The target is a (2Fe-2S)-binding protein from the Terrabacteria group.

Target sequence: MATIIAEGKTFEAADGTRLVNAIEDAGIDILHRCGGNARCTTCRVTFNSGEPTSFHPREKAKLESSDNVGNFRLSCHILCEGTMDVNVRQTMAGTGLDDPGSRPSDEIPADD

Starting minibinder sequence: MSKKEKLEIILDWMDDPEKHFENSSPEEREEFLDVAREFFPEHPKEIDKVARAIAEGDLAKIDASIDELMDKAGKEMDKLLDKYL

Structure prediction before any mutation:
Amino acid sequence: MATIIAEGKTFEAADGTRLVNAIEDAGIDILHRCGGNARCTTCRVTFNSGEPTSFHPREKAKLESSDNVGNFRLSCHILCEGTMDVNVRQTMAGTGLDDPGSRPSDEIPADD
Amino acid sequence: MSKKEKLEIILDWMDDPEKHFENSSPEEREEFLDVAREFFPEHPKEIDKVARAIAEGDLAKIDASIDELMDKAGKEMDKLLDKYL
Repeated sequence: MATIIAEGKTFEAADGTRLVNAIEDAGIDILHRCGGNARCTTCRVTFNSGEPTSFHPREKAKLESSDNVGNFRLSCHILCEGTMDVNVRQTMAGTGLDDPGSRPSDEIPADD
Repeated sequence: MSKKEKLEIILDWMDDPEKHFENSSPEEREEFLDVAREFFPEHPKEIDKVARAIAEGDLAKIDASIDELMDKAGKEMDKLLDKYL
């Protein structure tokens, strides 16, 4: 089990759960407008603690192409582990969007 | 149409481009291409690939060409997200 702290809530998720899905299941209106495919950056989070040292290749490529390496992480390509304390950077409430996007699949899609 | 409304069009097409194509009118497809040309003027080749894929109705090419556009226009897209969201 992983412990996630986000938006003033503390909740648990199974190890290996996609971080974006754990946050949404806790009732937080995080955006994932590309459906968890690292096509966009709307699932962006920053870490107060527990940031993984490695990057999924798709996440890294997207952060590089958008010039955001070091600025935030993509929660759709981070798997829950240990204790993760995060700030959700884009939400439906904060942006005024009424659709967070398609629910990301339970597992990170395999590269081609 | 506001910049935010235009940005939502881009986001909708990124979500599930094959489904969005299947559920769109020719007018909505042209609207998407017009918005893409407005937001990503430095990427005409990538937008032309999307337009050709849409014209052919080739679902796999539509998905791949939108993915390529978003990769090439990553900085521009992120600035739009910061500015209008």

Every structure here is computed rather than measured, so read each effect on binding as a prediction.

## Trial 1: D63 and D67

How does binding shift, if at all, with D63->Y and D67->A in the binder? Predicted binding falls sharply, and the starting design remains the incumbent.

Both aspartates sit on helix 5 and form salt bridges with target R39, and binder D67 also reaches target R58. Without them, the binder has no reliable modeled placement, probably because neutral side chains cannot balance those arginines.

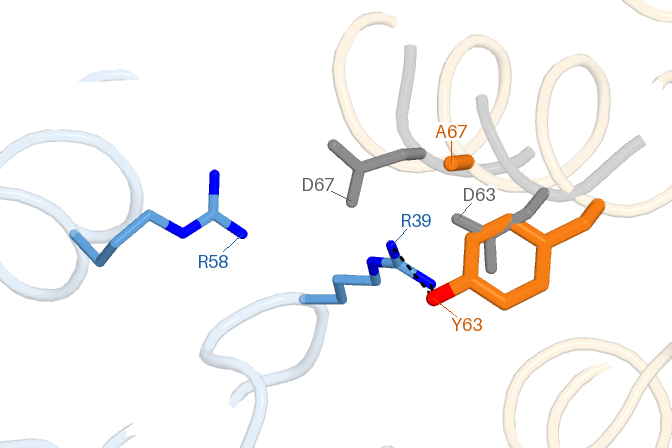
D63->Y and D67->A near target R39 and R58, with old side chains gray, new ones orange and target residues blue. The close-ups each come from a single predicted structure, whose polar contacts are dashed; the description keeps to bonds found in a majority of the models.

## Trial 2: L11 and D15

Do L11->K and D15->T make the binder bind better? No, it is predicted to bind far worse.

On helix 1, L11 rests against target R33, while D15 hydrogen-bonds to target S102. The variant finds no convincing position. Lysine may repel the arginine, and threonine may miss the hydrogen bonds, but their effects cannot be separated.

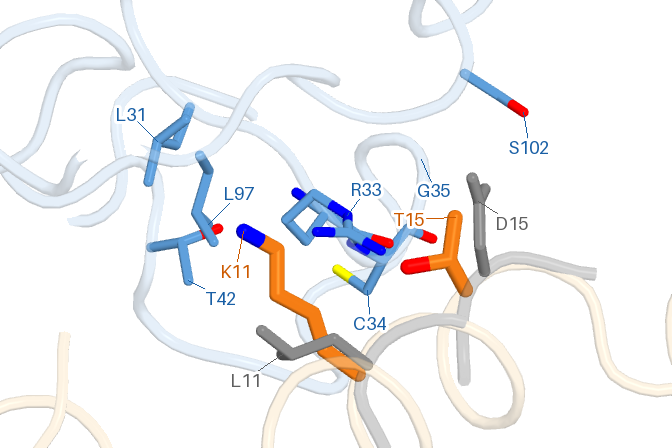
L11->K and D15->T laid onto the incumbent's pose, near target R33, C34 and S102.

## Trial 3: M70 and D71

Would M70->S and D71->F strengthen the binder's grip? Yes, the predicted grip is much stronger, and both mutations enter the incumbent.

On helix 5, D71 only grazes target S65, whereas F71 lies against target R58, A61 and K62. Alanine and the hydrocarbon stems of arginine and lysine plausibly make a good seat for a ring. Binder S70 keeps the backbone hydrogen bond to target K62 and adds contact with R39, so either mutation may contribute.

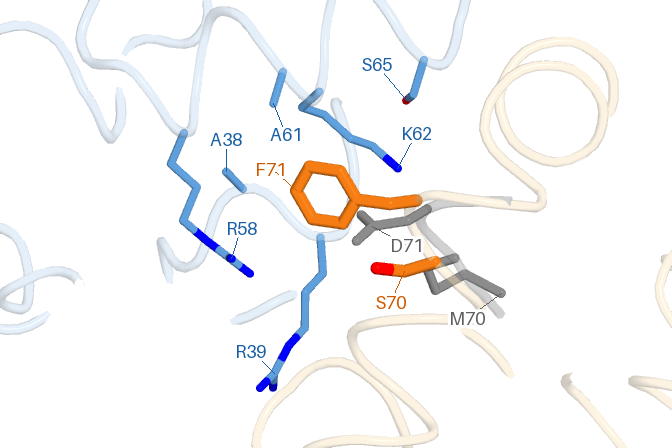
M70->S and D71->F among target R39, R58, A61 and K62.

## Trial 4: K4 and D78

Which way does binding move with K4->Y and D78->A? The prediction moves downward, so neither is kept.

On helix 1, Y4 retains lysine's hydrogen bond to the target backbone at T95 and adds bonds at G96 and L97. On helix 5, however, A78 gives up a salt bridge to target R44 and a hydrogen bond to N68. That loss may outweigh anything the tyrosine offers.

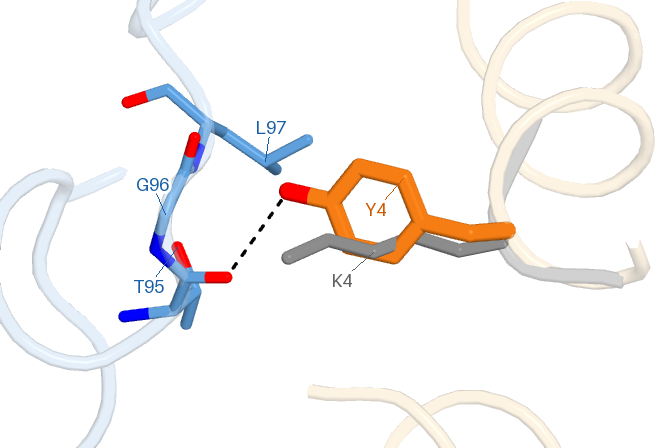
K4->Y beside target T95, G96 and L97.

## Trial 5: L11 and D78

Is binding any better with L11->F and D78->K? No, it is predicted to be far worse.

The variant cannot be placed with confidence. Lysine would bring positive charge toward target R44, the partner of binder D78, and phenylalanine might crowd target R33 where leucine fits. Either could be responsible.

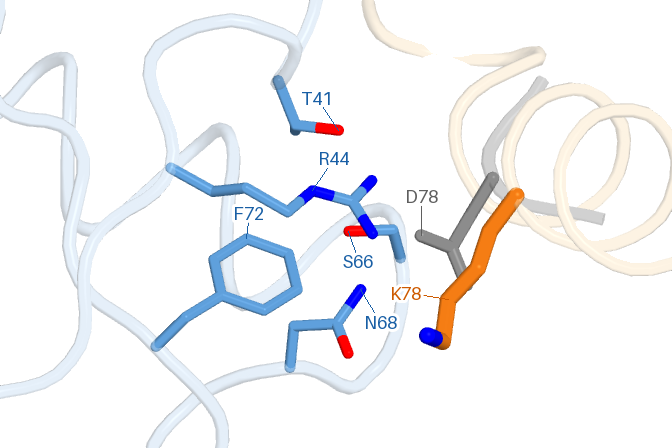
D78->K laid onto the incumbent's pose, near target T41, R44 and N68.

## Trial 6: F71 and D78

Would F71->D and D78->N tighten the grip? No, the modeled grip weakens.

Restoring binder D71 trades the ring's contacts with target R58, A61 and K62 for a backbone hydrogen bond to S65. Binder N78 hydrogen-bonds to target R44 and N68 but lacks the charge for a salt bridge. Hydrogen bonds seem an incomplete replacement for what the pair gives up.

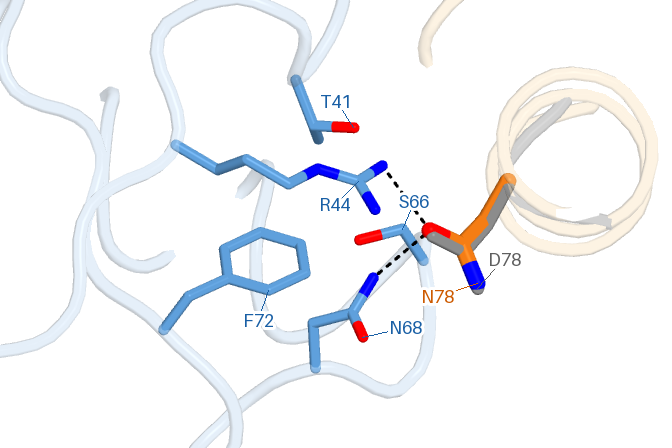
D78->N beside target R44, S66 and N68.

## Trial 7: D12 and D63

What happens to binding with D12->E and D63->A? It drops steeply in the prediction.

D12 on helix 1 forms a salt bridge with target R33, which the longer E12 hardly contacts despite carrying the same charge. Binder A63 loses the bridge to target R39 and finds no lasting partner. Loosening both helices at once probably explains the size of the drop.

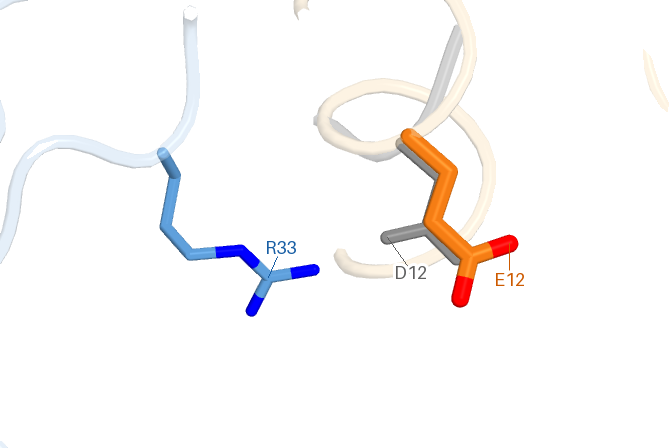
D12->E next to target R33.

## Trial 8: D12 and D15

Do D12->H and D15->W improve binding? No, computed binding is much worse.

The incumbent's D12 pairs with target R33, and its D15 nestles against target R33, C34 and S102. With rings in place of these small acids, no dependable binding arrangement emerges. Lost charge and added bulk are both plausible causes.

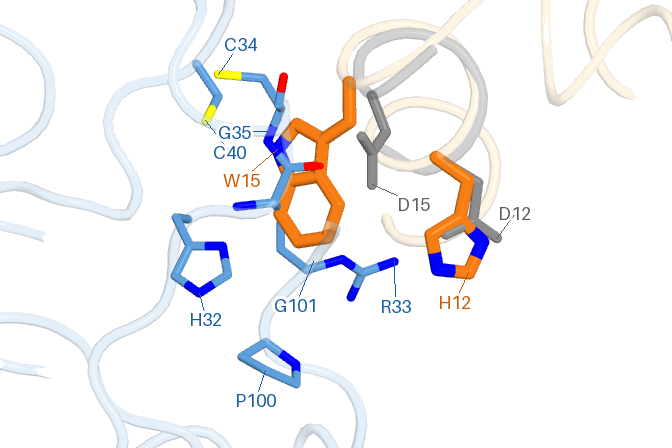
D12->H and D15->W laid onto the incumbent's pose, near target R33, C34 and G101.

## Trial 9: D67 and F71

Would D67->W and F71->W give the binder a firmer hold? No, the predicted hold is far weaker.

Binder W67 still touches target R39 and R58, but the salt bridges are gone. Binder W71 keeps contact with target A61 and gains a backbone hydrogen bond to S65, while losing R58 and K62. Larger rings apparently do not make up for matched charge and fit.

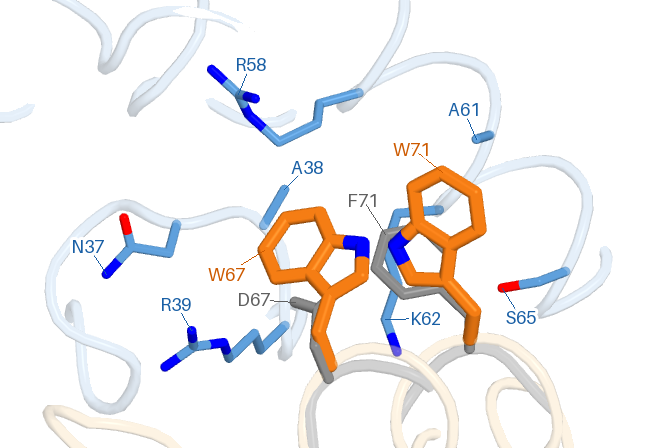
Binder D67->W and F71->W near target R39, R58, A61 and S65.

## Trial 10: E8 and D15

How does binding respond to E8->D and D15->E? Predicted binding shifts a long way down.

On helix 1, the shorter D8 keeps the salt bridge to target R33 but loses contact with L97. Binder E15 still hydrogen-bonds to target S102 but no longer leans on R33. Charge is unchanged, which suggests that length matters, though these modest contact changes do not fully explain the fall.

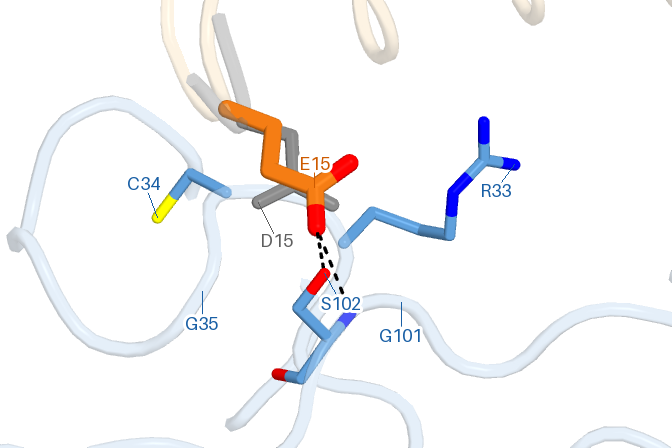
D15->E beside target R33, C34 and S102.

## Trial 11: M14 and D15

Does the binder do better with M14->E and D15->V? No, it is expected to bind far worse.

M14 on helix 1 lies against target R39 and makes a backbone hydrogen bond with it. Glutamate might seem a natural partner for arginine, yet the variant has no trustworthy placement. Methionine's packing may be missed, and valine's side chain cannot hydrogen-bond to target S102.

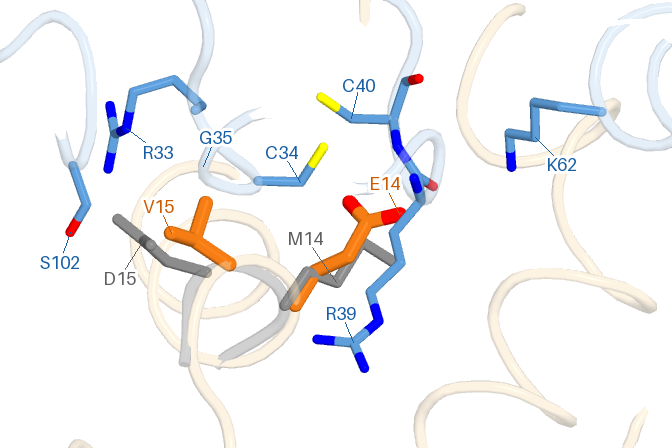
M14->E and D15->V laid onto the incumbent's pose, near target C34, R39 and S102.

## Trial 12: E18 and L81

Would E18->K and L81->I strengthen the grip? Yes, predicted binding strengthens, and both mutations join the incumbent.

Position 18 on helix 2 has no stable target contact before or after, and I81 on helix 5 meets target T42 as leucine does. Elsewhere, binder K75 gains contact with target D67, and binder D78 a hydrogen bond to target T41. Helix 5 may settle differently, but each gain also appears in losing variants, so the cause is unclear.

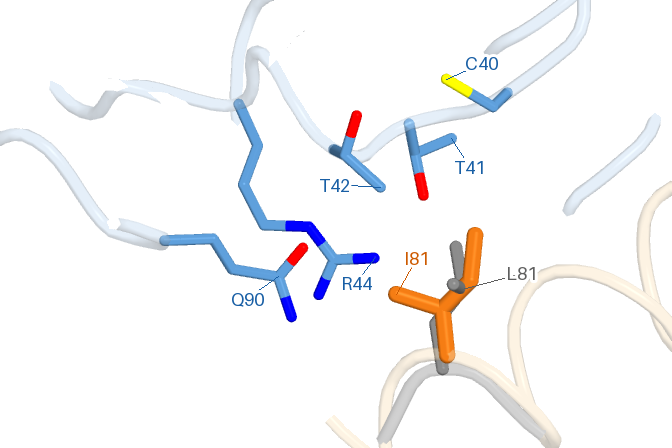
L81->I near target T41, T42 and R44.

## Trial 13: D15 and E30

Does binding shift with D15->A and E30->Q? It shifts downward in the prediction.

Binder A15 still touches target C34 and gains a backbone hydrogen bond to N37, but loses its hold on S102. Position 30 on helix 3 has no persistent target contact in either form, making the missing aspartate the likelier cause.

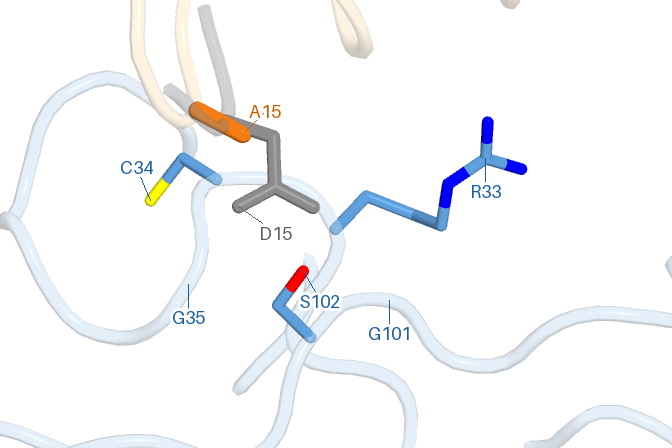
D15->A near target C34 and S102.

## Trial 14: E8 and K72

Do E8->Q and K72->A help the binder bind? No, predicted binding stays about the same, and the incumbent stands.

Binder Q8 remains against target L97, shedding both the salt bridge to R33 and a likely repulsion from target D98. Those effects may cancel. Position 72 on helix 5 engages the target steadily as neither lysine nor alanine.

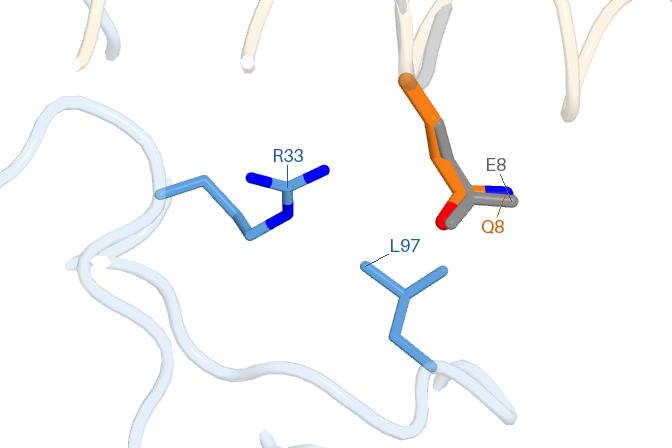
E8->Q beside target R33 and L97.

## Trial 15: D15 and D48

Would D15->A and D48->N firm up the grip? No, the computed grip weakens.

Binder A15 again keeps target C34 and loses the hydrogen bonds to S102, while position 48 on helix 4 has no lasting target contact either way. The same setback with a different companion mutation strengthens the case that D15 matters.

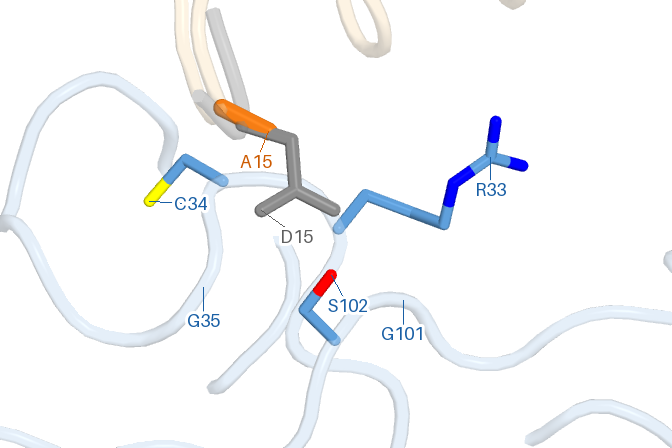
D15->A with target R33, C34, G35 and S102.

## Trial 16: E8 and D63

Where does binding go with E8->L and D63->E? Predicted binding stays roughly level, so neither is carried forward.

Like glutamine, binder L8 keeps contact with target L97 while dropping the charge interactions with R33 and D98. Binder E63 preserves the salt bridge to target R39, suggesting that this position accepts either acid.

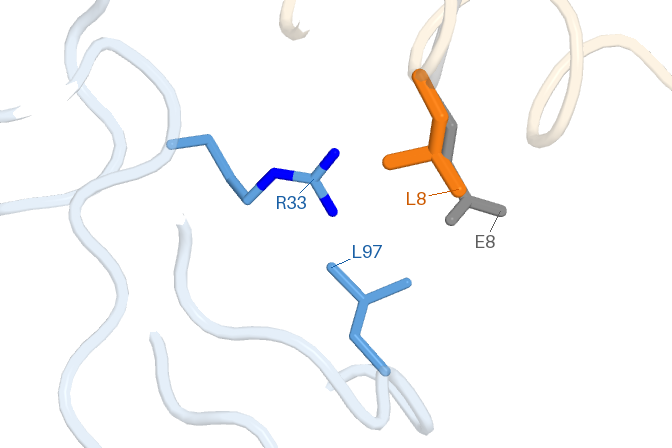
E8->L beside target R33 and L97.

## The resulting design

The best design carries M70->S, D71->F, E18->K and L81->I. It has a confidently modeled interface and is predicted to bind far better than the starting design.

Final sequence: MSKKEKLEIILDWMDDPKKHFENSSPEEREEFLDVAREFFPEHPKEIDKVARAIAEGDLAKIDASIDELSFKAGKEMDKLIDKYL

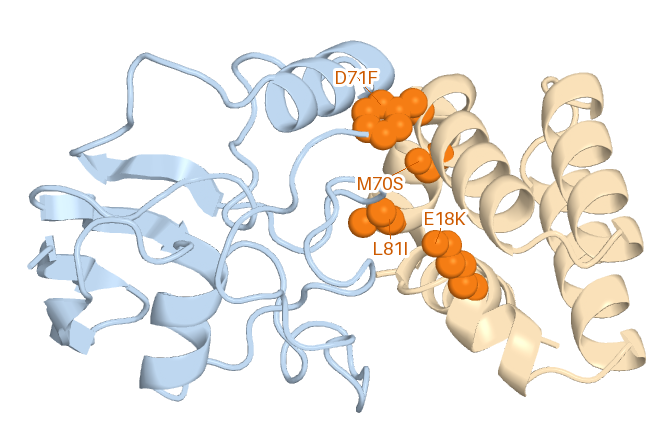
The whole final complex, with the target pale blue, the binder pale orange and the side chains that differ from the start as orange spheres.

## What this target wants

The predictions favor acids facing the target's arginines: binder D12 at R33, D63 and D67 at R39, D67 also at R58, and D78 and D82 at R44. Position 63 appears to tolerate glutamate. Binder position 15 seems to want aspartate for its fit against target S102, since every variant replacing it fares worse, though always alongside another mutation.

Around those charges, the predictions favor well-fitted packing. The largest gain pairs a small serine at binder position 70 with phenylalanine at 71, against target R58, A61 and K62. The best design also keeps binder L11 on target R33 and M14 on target R39, with I81 on target T42. Binder position 8 looks flexible, as glutamate, glutamine and leucine all reach target L97.

The modeled results argue against neutralizing or reversing the binder's acids at 12, 15, 63, 67 and 78, and against crowding those sites with large rings. Even swapping one acid for another deserves caution at positions 12 and 15, where the predictions favor designs with the shorter aspartate.